Mutating a nanobody against an Acidobacteriota PD(D/E)XK endonuclease domain-containing protein

Target: MNELAMKIKHAKRRGEWAELRFMAAAAEQGLAVTKPWGEVEHYDFVVEHRAHFVRVQVKSTGFKDRGGYSCSVRGSQGAYVGDPFDFVVVYVVPEDVWFIIPEEIVRGRRSVALYPHLKKSKYRRYLGAWELLRASV

Starting nanobody, numbered sequentially: QVQLVESGGGLVQAGGTLKLSCAASGSLSSFFSVAWYRQAPGKQRELVASIFSRGFAIYADSVKGRFTISKDNAENTLYLRMNSLKPEDTAVYYCKARLNGRFYSERYWGQGTQVTVSS

Backbone model:
């Protein structure tokens, strides 16, 4: 139940809360999480598994429109050569679920529409796709 | 150092099939992901398909259901089988690899192979 999170009106506090939720969820998945020093990077965390390191940007959404949840995934189009992060991870607050989405899939888009309850939607395969953050065996 | 060499490109009629190969100098089992990208004239390079650790594969919307990415660890080769080819699939196709335990600076690209689909 995430009703308390939906009451967080300050954007900075809501973002900080989503990051805390990510750290807890990643720990449950056996992933280590490191936050970069400073605020000049375009990612929120480095996620580590078996010495494999990936950079993730954390987003959250609670706004439901036309059966789905819209989440901004804005990046600097054309200005970032070399991929500013590896994944965007989106927390859908009312549903308490995560979408793990490769940067290449969202590159160039302003937003994504997420449908956690639809079996056939554009981003469905990224729902709970924590395996994308793990190293090969 | 990792070297990637693409092959299998060529001219094909619309509706036809091609199979691209990417030979890698390193073991494919040591890569986090391997992928195919393409670049059409006047356009930016775009993802076609990627295969991640443990076999998870992703595809661009424009190729879903027509293209299949696969790898053969014994042959150290990444494949892209392209069925039902369309003129808009015309591009230079590039192989890309990312190593385990490395940041994005450890990404390697092949030289590319031309695919031309005539109508």
């Amino acid at each position: 139940m995430n009703e308390l999170a939906m009451k967080i009106k300050h954007a900075k506090r809501r973002g900080e809360w989503a990051e805390l939720r990510f750290m807890a969820a990643a720990a449950e998945q056996g992933l280590a999480v490191t936050k970069p020093w400073g605020e000049v990077e375009h990612y929120d965390f480095v996620v580590e598994h078996r010495a494999h390191f990936v950079r993730v940007q954390v987003k959250s959404t609670g706004f439901k429109d036309r059966g789905g949840y819209s989440c901004s995934v804005r990046g600097s189009q054309g200005a970032y050569v070399g991929d500013p992060f590896d994944f965007v991870v989106v927390y859908v607050v009312p549903e308490d679920v995560w979408f793990i989405i490769p940067e290449e899939i969202v590159r160039g888009r302003r937003s994504v529409a997420l449908y956690p309850h639809l079996k056939k939607s554009k981003y469905r395969r990224y729902l709970g796709a924590w395996e994308l953050l793990r190293a090969s065996v | 150092q990792v070297q990637l060499v693409e092959s299998g490109g060529g001219l094909v009629q619309a509706g036809g099939t091609l199979k691209l190969s990417c030979a890698a100098s390193g073991s494919l089992s040591s890569f986090f992901s391997v992928a195919w990208y393409r670049q059409a004239p006047g356009k930016q390079r775009e993802l076609v398909a990627s295969i991640f650790s443990r076999g998870f594969a992703i595809y661009a919307d424009s190729v879903k259901g027509r293209f299949t990415i696969s790898k053969d660890n014994a042959e150290n080769t990444l494949y892209l089988r392209m069925n039902s080819l369309k003129p808009e699939d015309t591009a230079v196709y590039y192989c890309k690899a990312r190593l385990n335990g490395r940041f994005y600076s450890e990404r390697y690209w092949g030289q590319g192979t031309q695919v031309t689909v005539s109508s």

All structures and binding changes here are computed, and none has been confirmed by measurement.

The first design puts lysine in place of Asn100 in the nanobody's CDR3, and is predicted to associate less readily than the starting baseline. Asn100 only grazes target His52, whereas lysine hydrogen-bonds to the backbone of target Ser136. That added bond doesn't explain the loss.

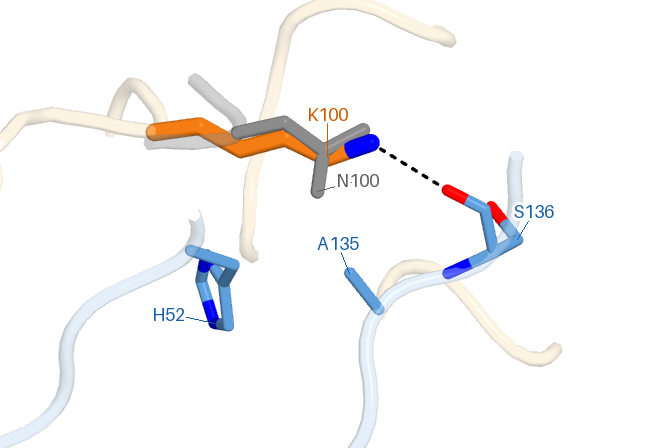
Lysine (orange) replaces Asn100 (gray) near target His52, Ala135 and Ser136 (blue). Only one of the repeated predictions is pictured each time, with dashes for its possible hydrogen bonds; some don't hold up in repeat predictions, and the text doesn't count them.

With tryptophan in place of both Arg54 and Phe103, and arginine in place of Tyr104, predicted affinity is far lower. Arg54 in CDR2 forms a salt bridge with target Glu131, which tryptophan cannot, while the other two have no steady partners. The variant can't be placed reliably, so the cause stays open.

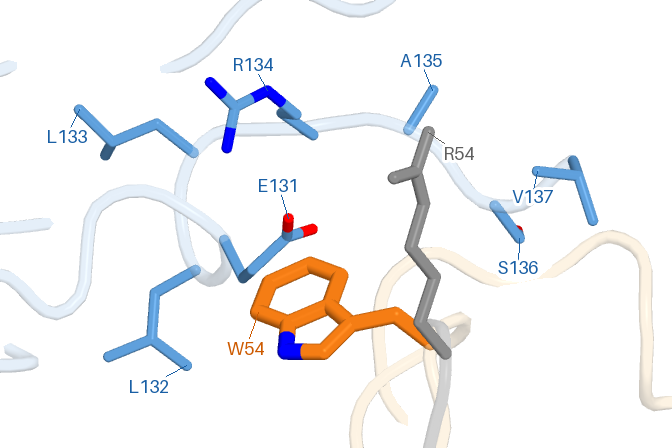
Tryptophan replaces Arg54, overlaid on the earlier pose near target Glu131 and Arg134.

A design with threonine in place of Phe32, glutamate in place of Arg54 and glycine in place of Ile58 is modelled to bind far less tightly. No trustworthy pose emerges. Plausible contributors are lost packing against target Val54, Phe87, Pro102 and Ile105, and a negative charge facing target Glu131.

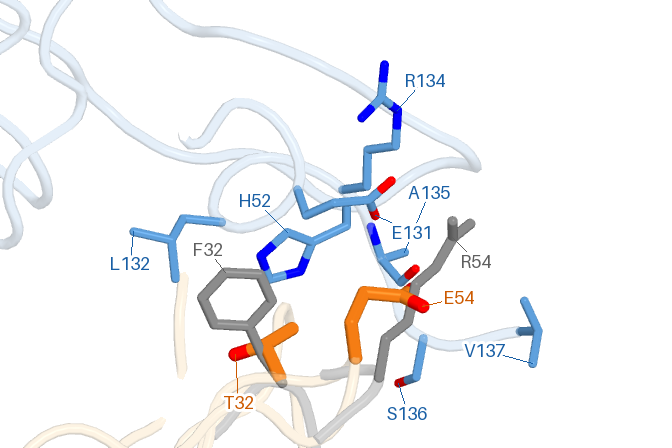
Glutamate replaces Arg54 and threonine replaces Phe32, overlaid on the earlier pose near target Glu131 and His52.

With glycine in place of Tyr104, the nanobody is expected to associate more readily, and this becomes the baseline. Tyrosine has no stable contact and glycine merely brushes target Arg55, but nanobody Gly101 and Arg102 gain backbone hydrogen bonds to that residue, and Asn100 settles against target Phe53. Glycine's flexibility probably lets CDR3 lie along this target strand.

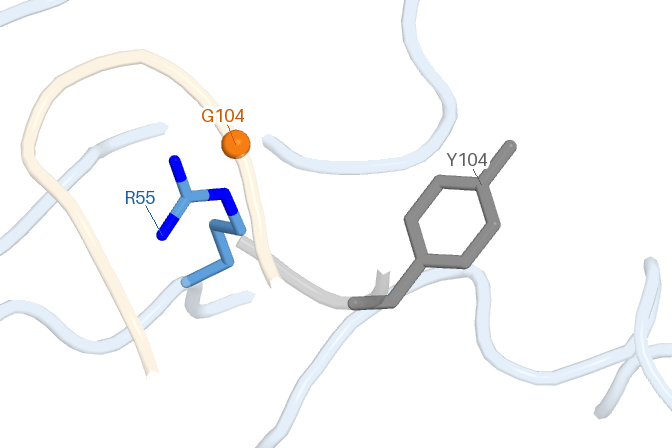
Glycine replaces Tyr104 near target Arg55, with the old nanobody overlaid on the new pose.

Computed affinity with isoleucine in place of Ala57 turns out lower. The backbone hydrogen bond to target Arg125 survives, but the pose shifts, costing nanobody Asn100 its contacts with target Phe53 and Asp86. A branched side chain may be hard to accommodate here.

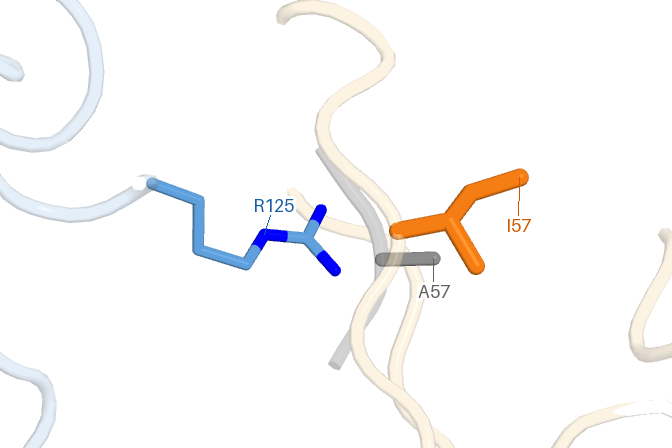
Isoleucine replaces Ala57 beside target Arg125.

The design with lysine in place of Arg98 is predicted to bind more tightly, and the mutation is kept. Arginine bridges to target Asp86 and Glu104. Lysine keeps Asp86 and trades Glu104 for packing and a salt bridge with target Asp83, suggesting that the shorter cation fits these aspartates better.

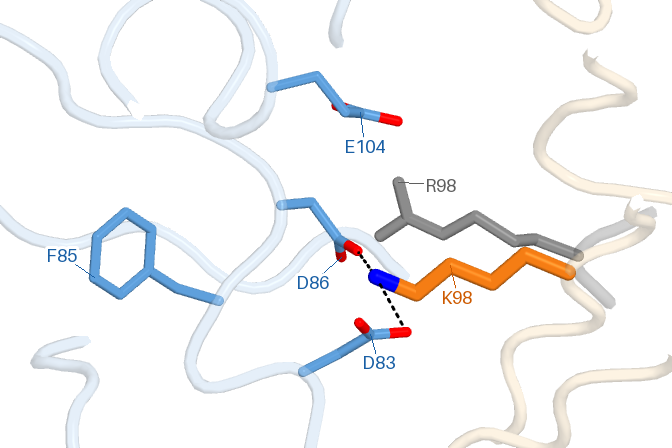
Lysine replaces Arg98 among target Asp83, Asp86 and Glu104.

Arginine in place of Ser53 gives a design predicted to associate less readily. A backbone hydrogen bond to target Ser136 gives way to a hydrogen bond with target His52. Nanobody Lys98 also loses its packing against target Asp83, which may tip the balance.

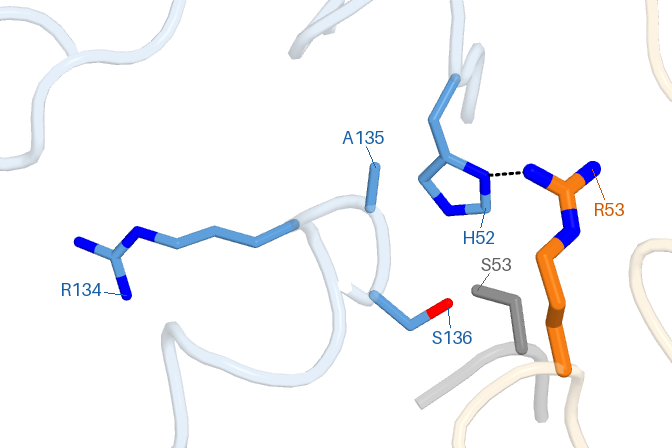
Arginine replaces Ser53 near target His52 and Ser136.

With isoleucine in place of Phe52, modelled affinity is about unchanged, so the baseline stays. Both side chains rest against target Phe87 and Pro102, so this hydrophobic patch apparently doesn't require an aromatic partner.

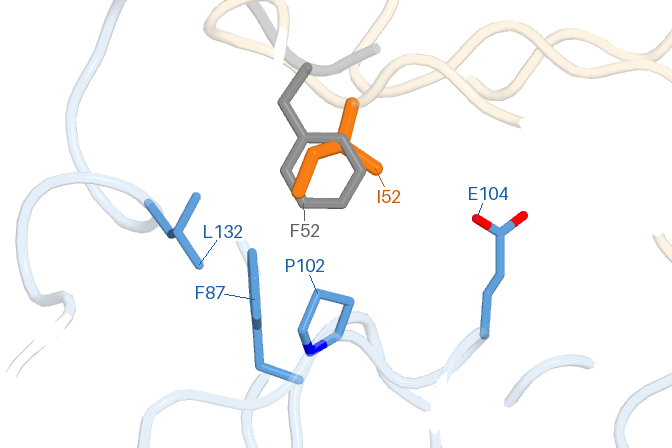
Isoleucine replaces Phe52 beside target Phe87 and Pro102.

The design carrying tryptophan in place of Arg102 is computed to bind far less tightly. Arginine lies against target Phe53 and forms a salt bridge with Glu48. Tryptophan keeps the former and reaches target Thr34 and Val46, but the extra packing seems a poor substitute for the charge pair.

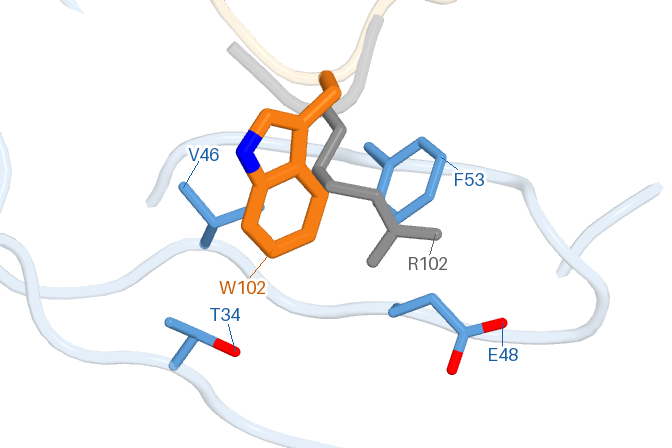
Tryptophan replaces Arg102 among target Thr34, Val46, Glu48 and Phe53.

With proline in place of Ser105, the nanobody is expected to associate less readily. Proline presses against target Arg55, which serine only skims, but nanobody Gly101 loses its backbone bond there and Arg102 its bridge to target Glu48. The rigid ring probably distorts CDR3.

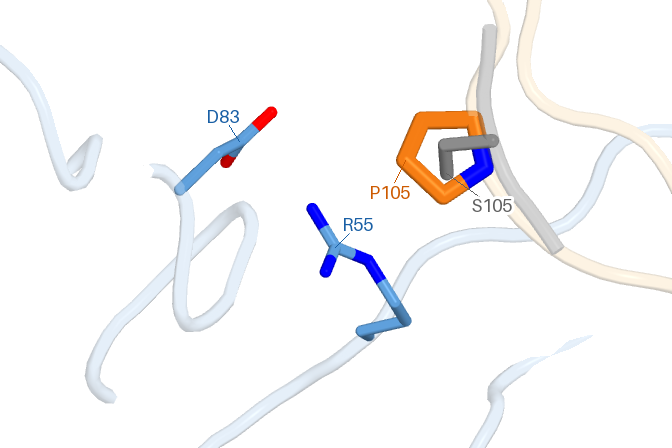
Proline replaces Ser105 near target Arg55 and Asp83.

Valine in place of Phe56 lowers predicted affinity. The phenyl ring spans target Arg125, Tyr126 and Leu132, while valine reaches only Leu132. It is still hydrophobic, but likely too small to cover this surface.

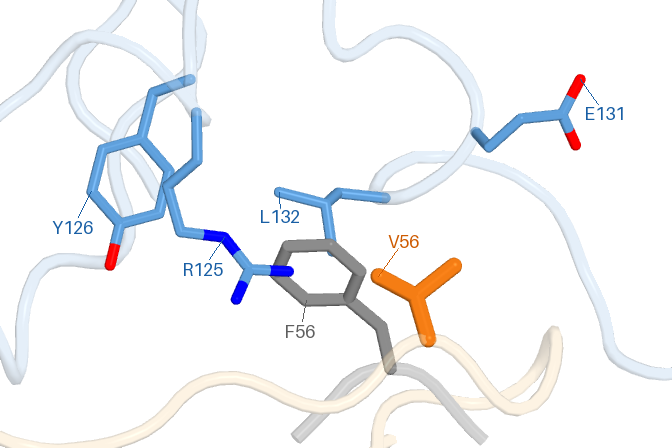
Valine replaces Phe56 near target Arg125, Tyr126 and Leu132.

A design with tyrosine in place of Phe56 is modelled to bind less tightly. Tyrosine keeps the ring's contacts and adds a hydrogen bond to target Arg125, yet nanobody Ile58 loses touch with target Tyr126. Accommodating the hydroxyl may cost more than its bond returns.

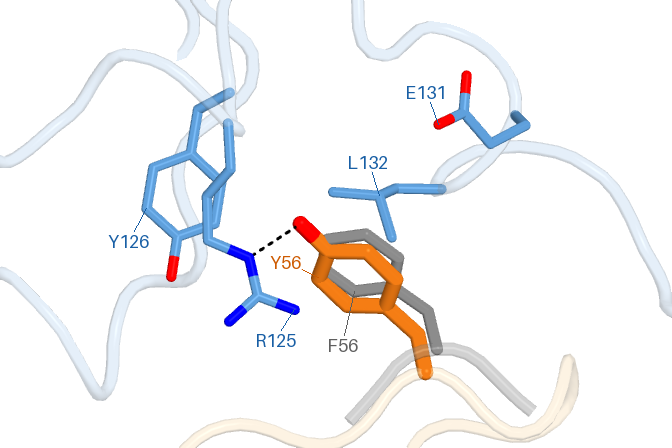
Tyrosine replaces Phe56 near target Arg125, Tyr126 and Leu132.

Combining arginine in place of Ser53, leucine in place of Gly101 and valine in place of Arg107 gives a design predicted to associate more readily, and all three enter the baseline. Arg53 again bonds to target His52, Leu101 keeps the backbone bond to target Arg55, and Val107 gives up a salt bridge with target Asp83. Elsewhere, nanobody Ser50 gains a hydrogen bond to target Glu104 and nanobody Asp61 a bridge to target Arg109, while Arg54 releases target Arg134 and Ala135. Since Arg53 alone fares worse, the gain presumably needs one or both companions, but neither is tested separately.

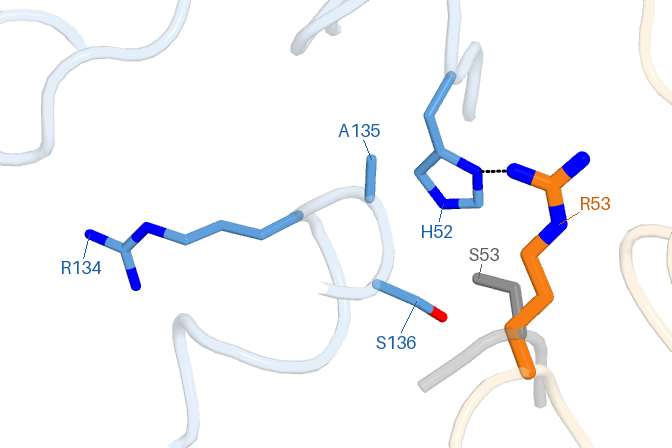
Arginine replaces Ser53 near target His52, Arg134, Ala135 and Ser136.

With threonine in place of Ser33, aspartate in place of Gly55 and isoleucine in place of Ala57, computed affinity is lower. The first two positions have no steady contacts before or after, and the third keeps its backbone bond to target Arg125. Nanobody Asp61 loses its bridge to target Arg109. Ile57 is a suspect, given its earlier result.

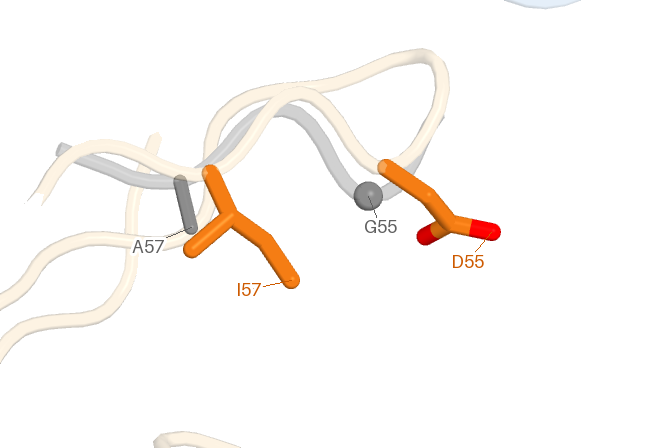
Isoleucine replaces Ala57 and aspartate replaces Gly55, with no target residue close enough to draw.

The design with only aspartate in place of Gly55 is predicted to bind about as tightly as the baseline, and isn't kept. Neither residue engages the target, which may explain the tolerance, although nanobody Phe32 loses contact with target His52.

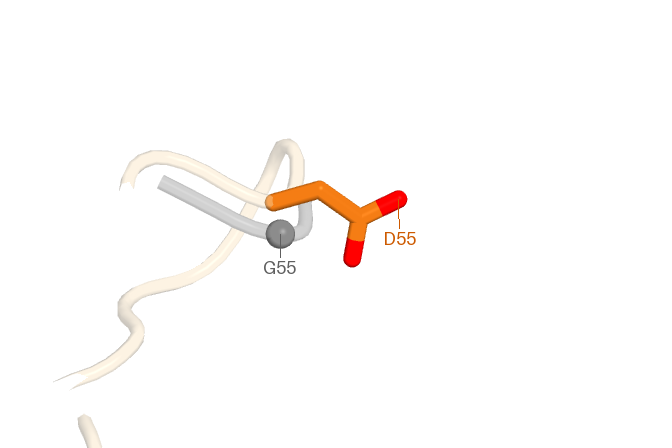
Aspartate replaces Gly55, with no target residue close enough to draw.

With aspartate in place of Ile58, the nanobody is expected to associate less readily. Isoleucine covers target Pro102 and Ile105. Aspartate loses Pro102 and hydrogen-bonds to target Tyr126, probably too little compensation for putting a charge on a hydrophobic patch.

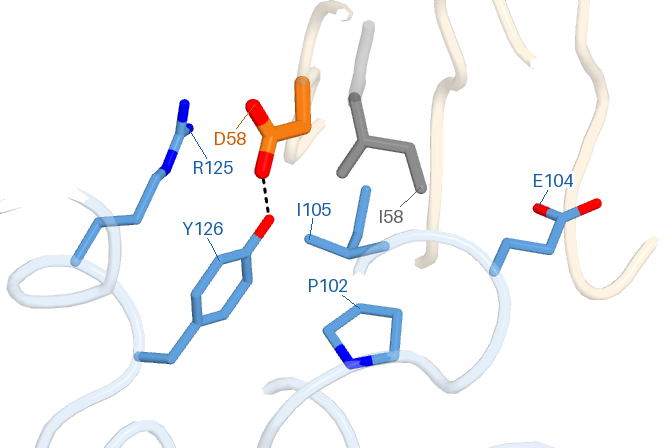
Aspartate replaces Ile58 near target Pro102, Ile105 and Tyr126.

Threonine in place of Ser33 leaves predicted affinity about unchanged, and the baseline stands. Serine has no lasting contact, and threonine scarcely reaches target Glu104. With both Thr33 and Asp55 neutral alone, Ile57 looks the likeliest liability in their combined design.

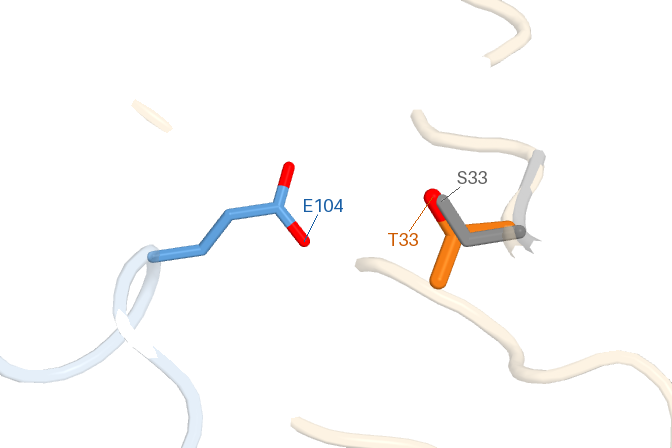
Threonine replaces Ser33 near target Glu104.

The design with tryptophan in place of Phe32 in CDR1 is modelled to bind less tightly. Phenylalanine nestles among target His52, Val54, Asp86 and Phe87. Tryptophan retains only Val54 and Phe87, suggesting that the larger ring fits poorly.

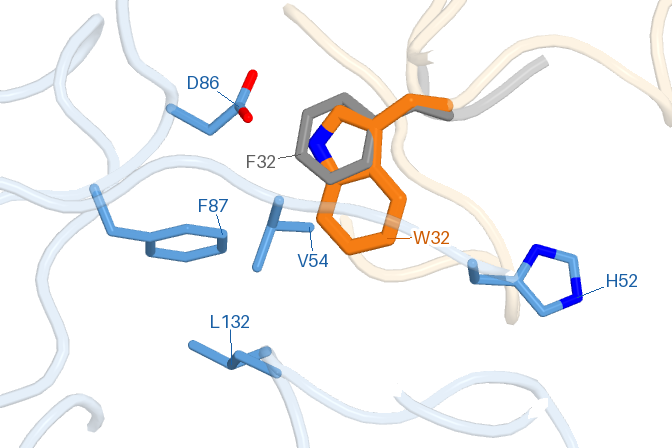
Tryptophan replaces Phe32 among target His52, Val54, Asp86 and Phe87.

The best design overall carries the mutations to Arg53, Lys98, Leu101, Gly104 and Val107. It has a confidently modelled interface and is predicted to bind far better than the start.

Final sequence: QVQLVESGGGLVQAGGTLKLSCAASGSLSSFFSVAWYRQAPGKQRELVASIFRRGFAIYADSVKGRFTISKDNAENTLYLRMNSLKPEDTAVYYCKAKLNLRFGSEVYWGQGTQVTVSS

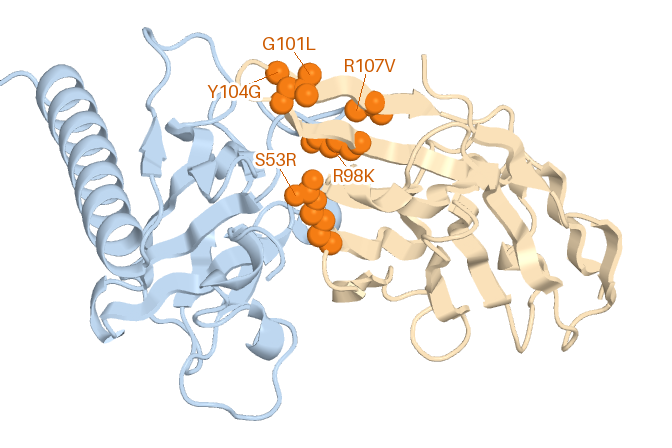
The final complex shows the target in pale blue, the nanobody in pale orange and the mutated side chains as orange spheres.

Against this target, the predictions favor well-fitted hydrophobic side chains: Phe32 against target Val54 and Phe87, Phe56 across target Arg125, Tyr126 and Leu132, and Ile58 on target Pro102 and Ile105. Nanobody position 52 accepts phenylalanine or isoleucine, while 57 prefers alanine to isoleucine.

In CDR3, they favor Lys98 by target Asp83 and Asp86, Arg102 by target Glu48, and glycine at 104, which seems to let the loop's backbone bond to target Arg55. Nanobody Arg53, Leu101 and Val107 are supported only as a set.

They argue against enlarging the nanobody's ring at 32, shrinking or hydroxylating the side chain at 56, placing an acid at 58, lysine at 100 or proline at 105, and trading the charge at 102 for bulk. A new contact often comes with losses elsewhere, so judge each mutation across the whole interface.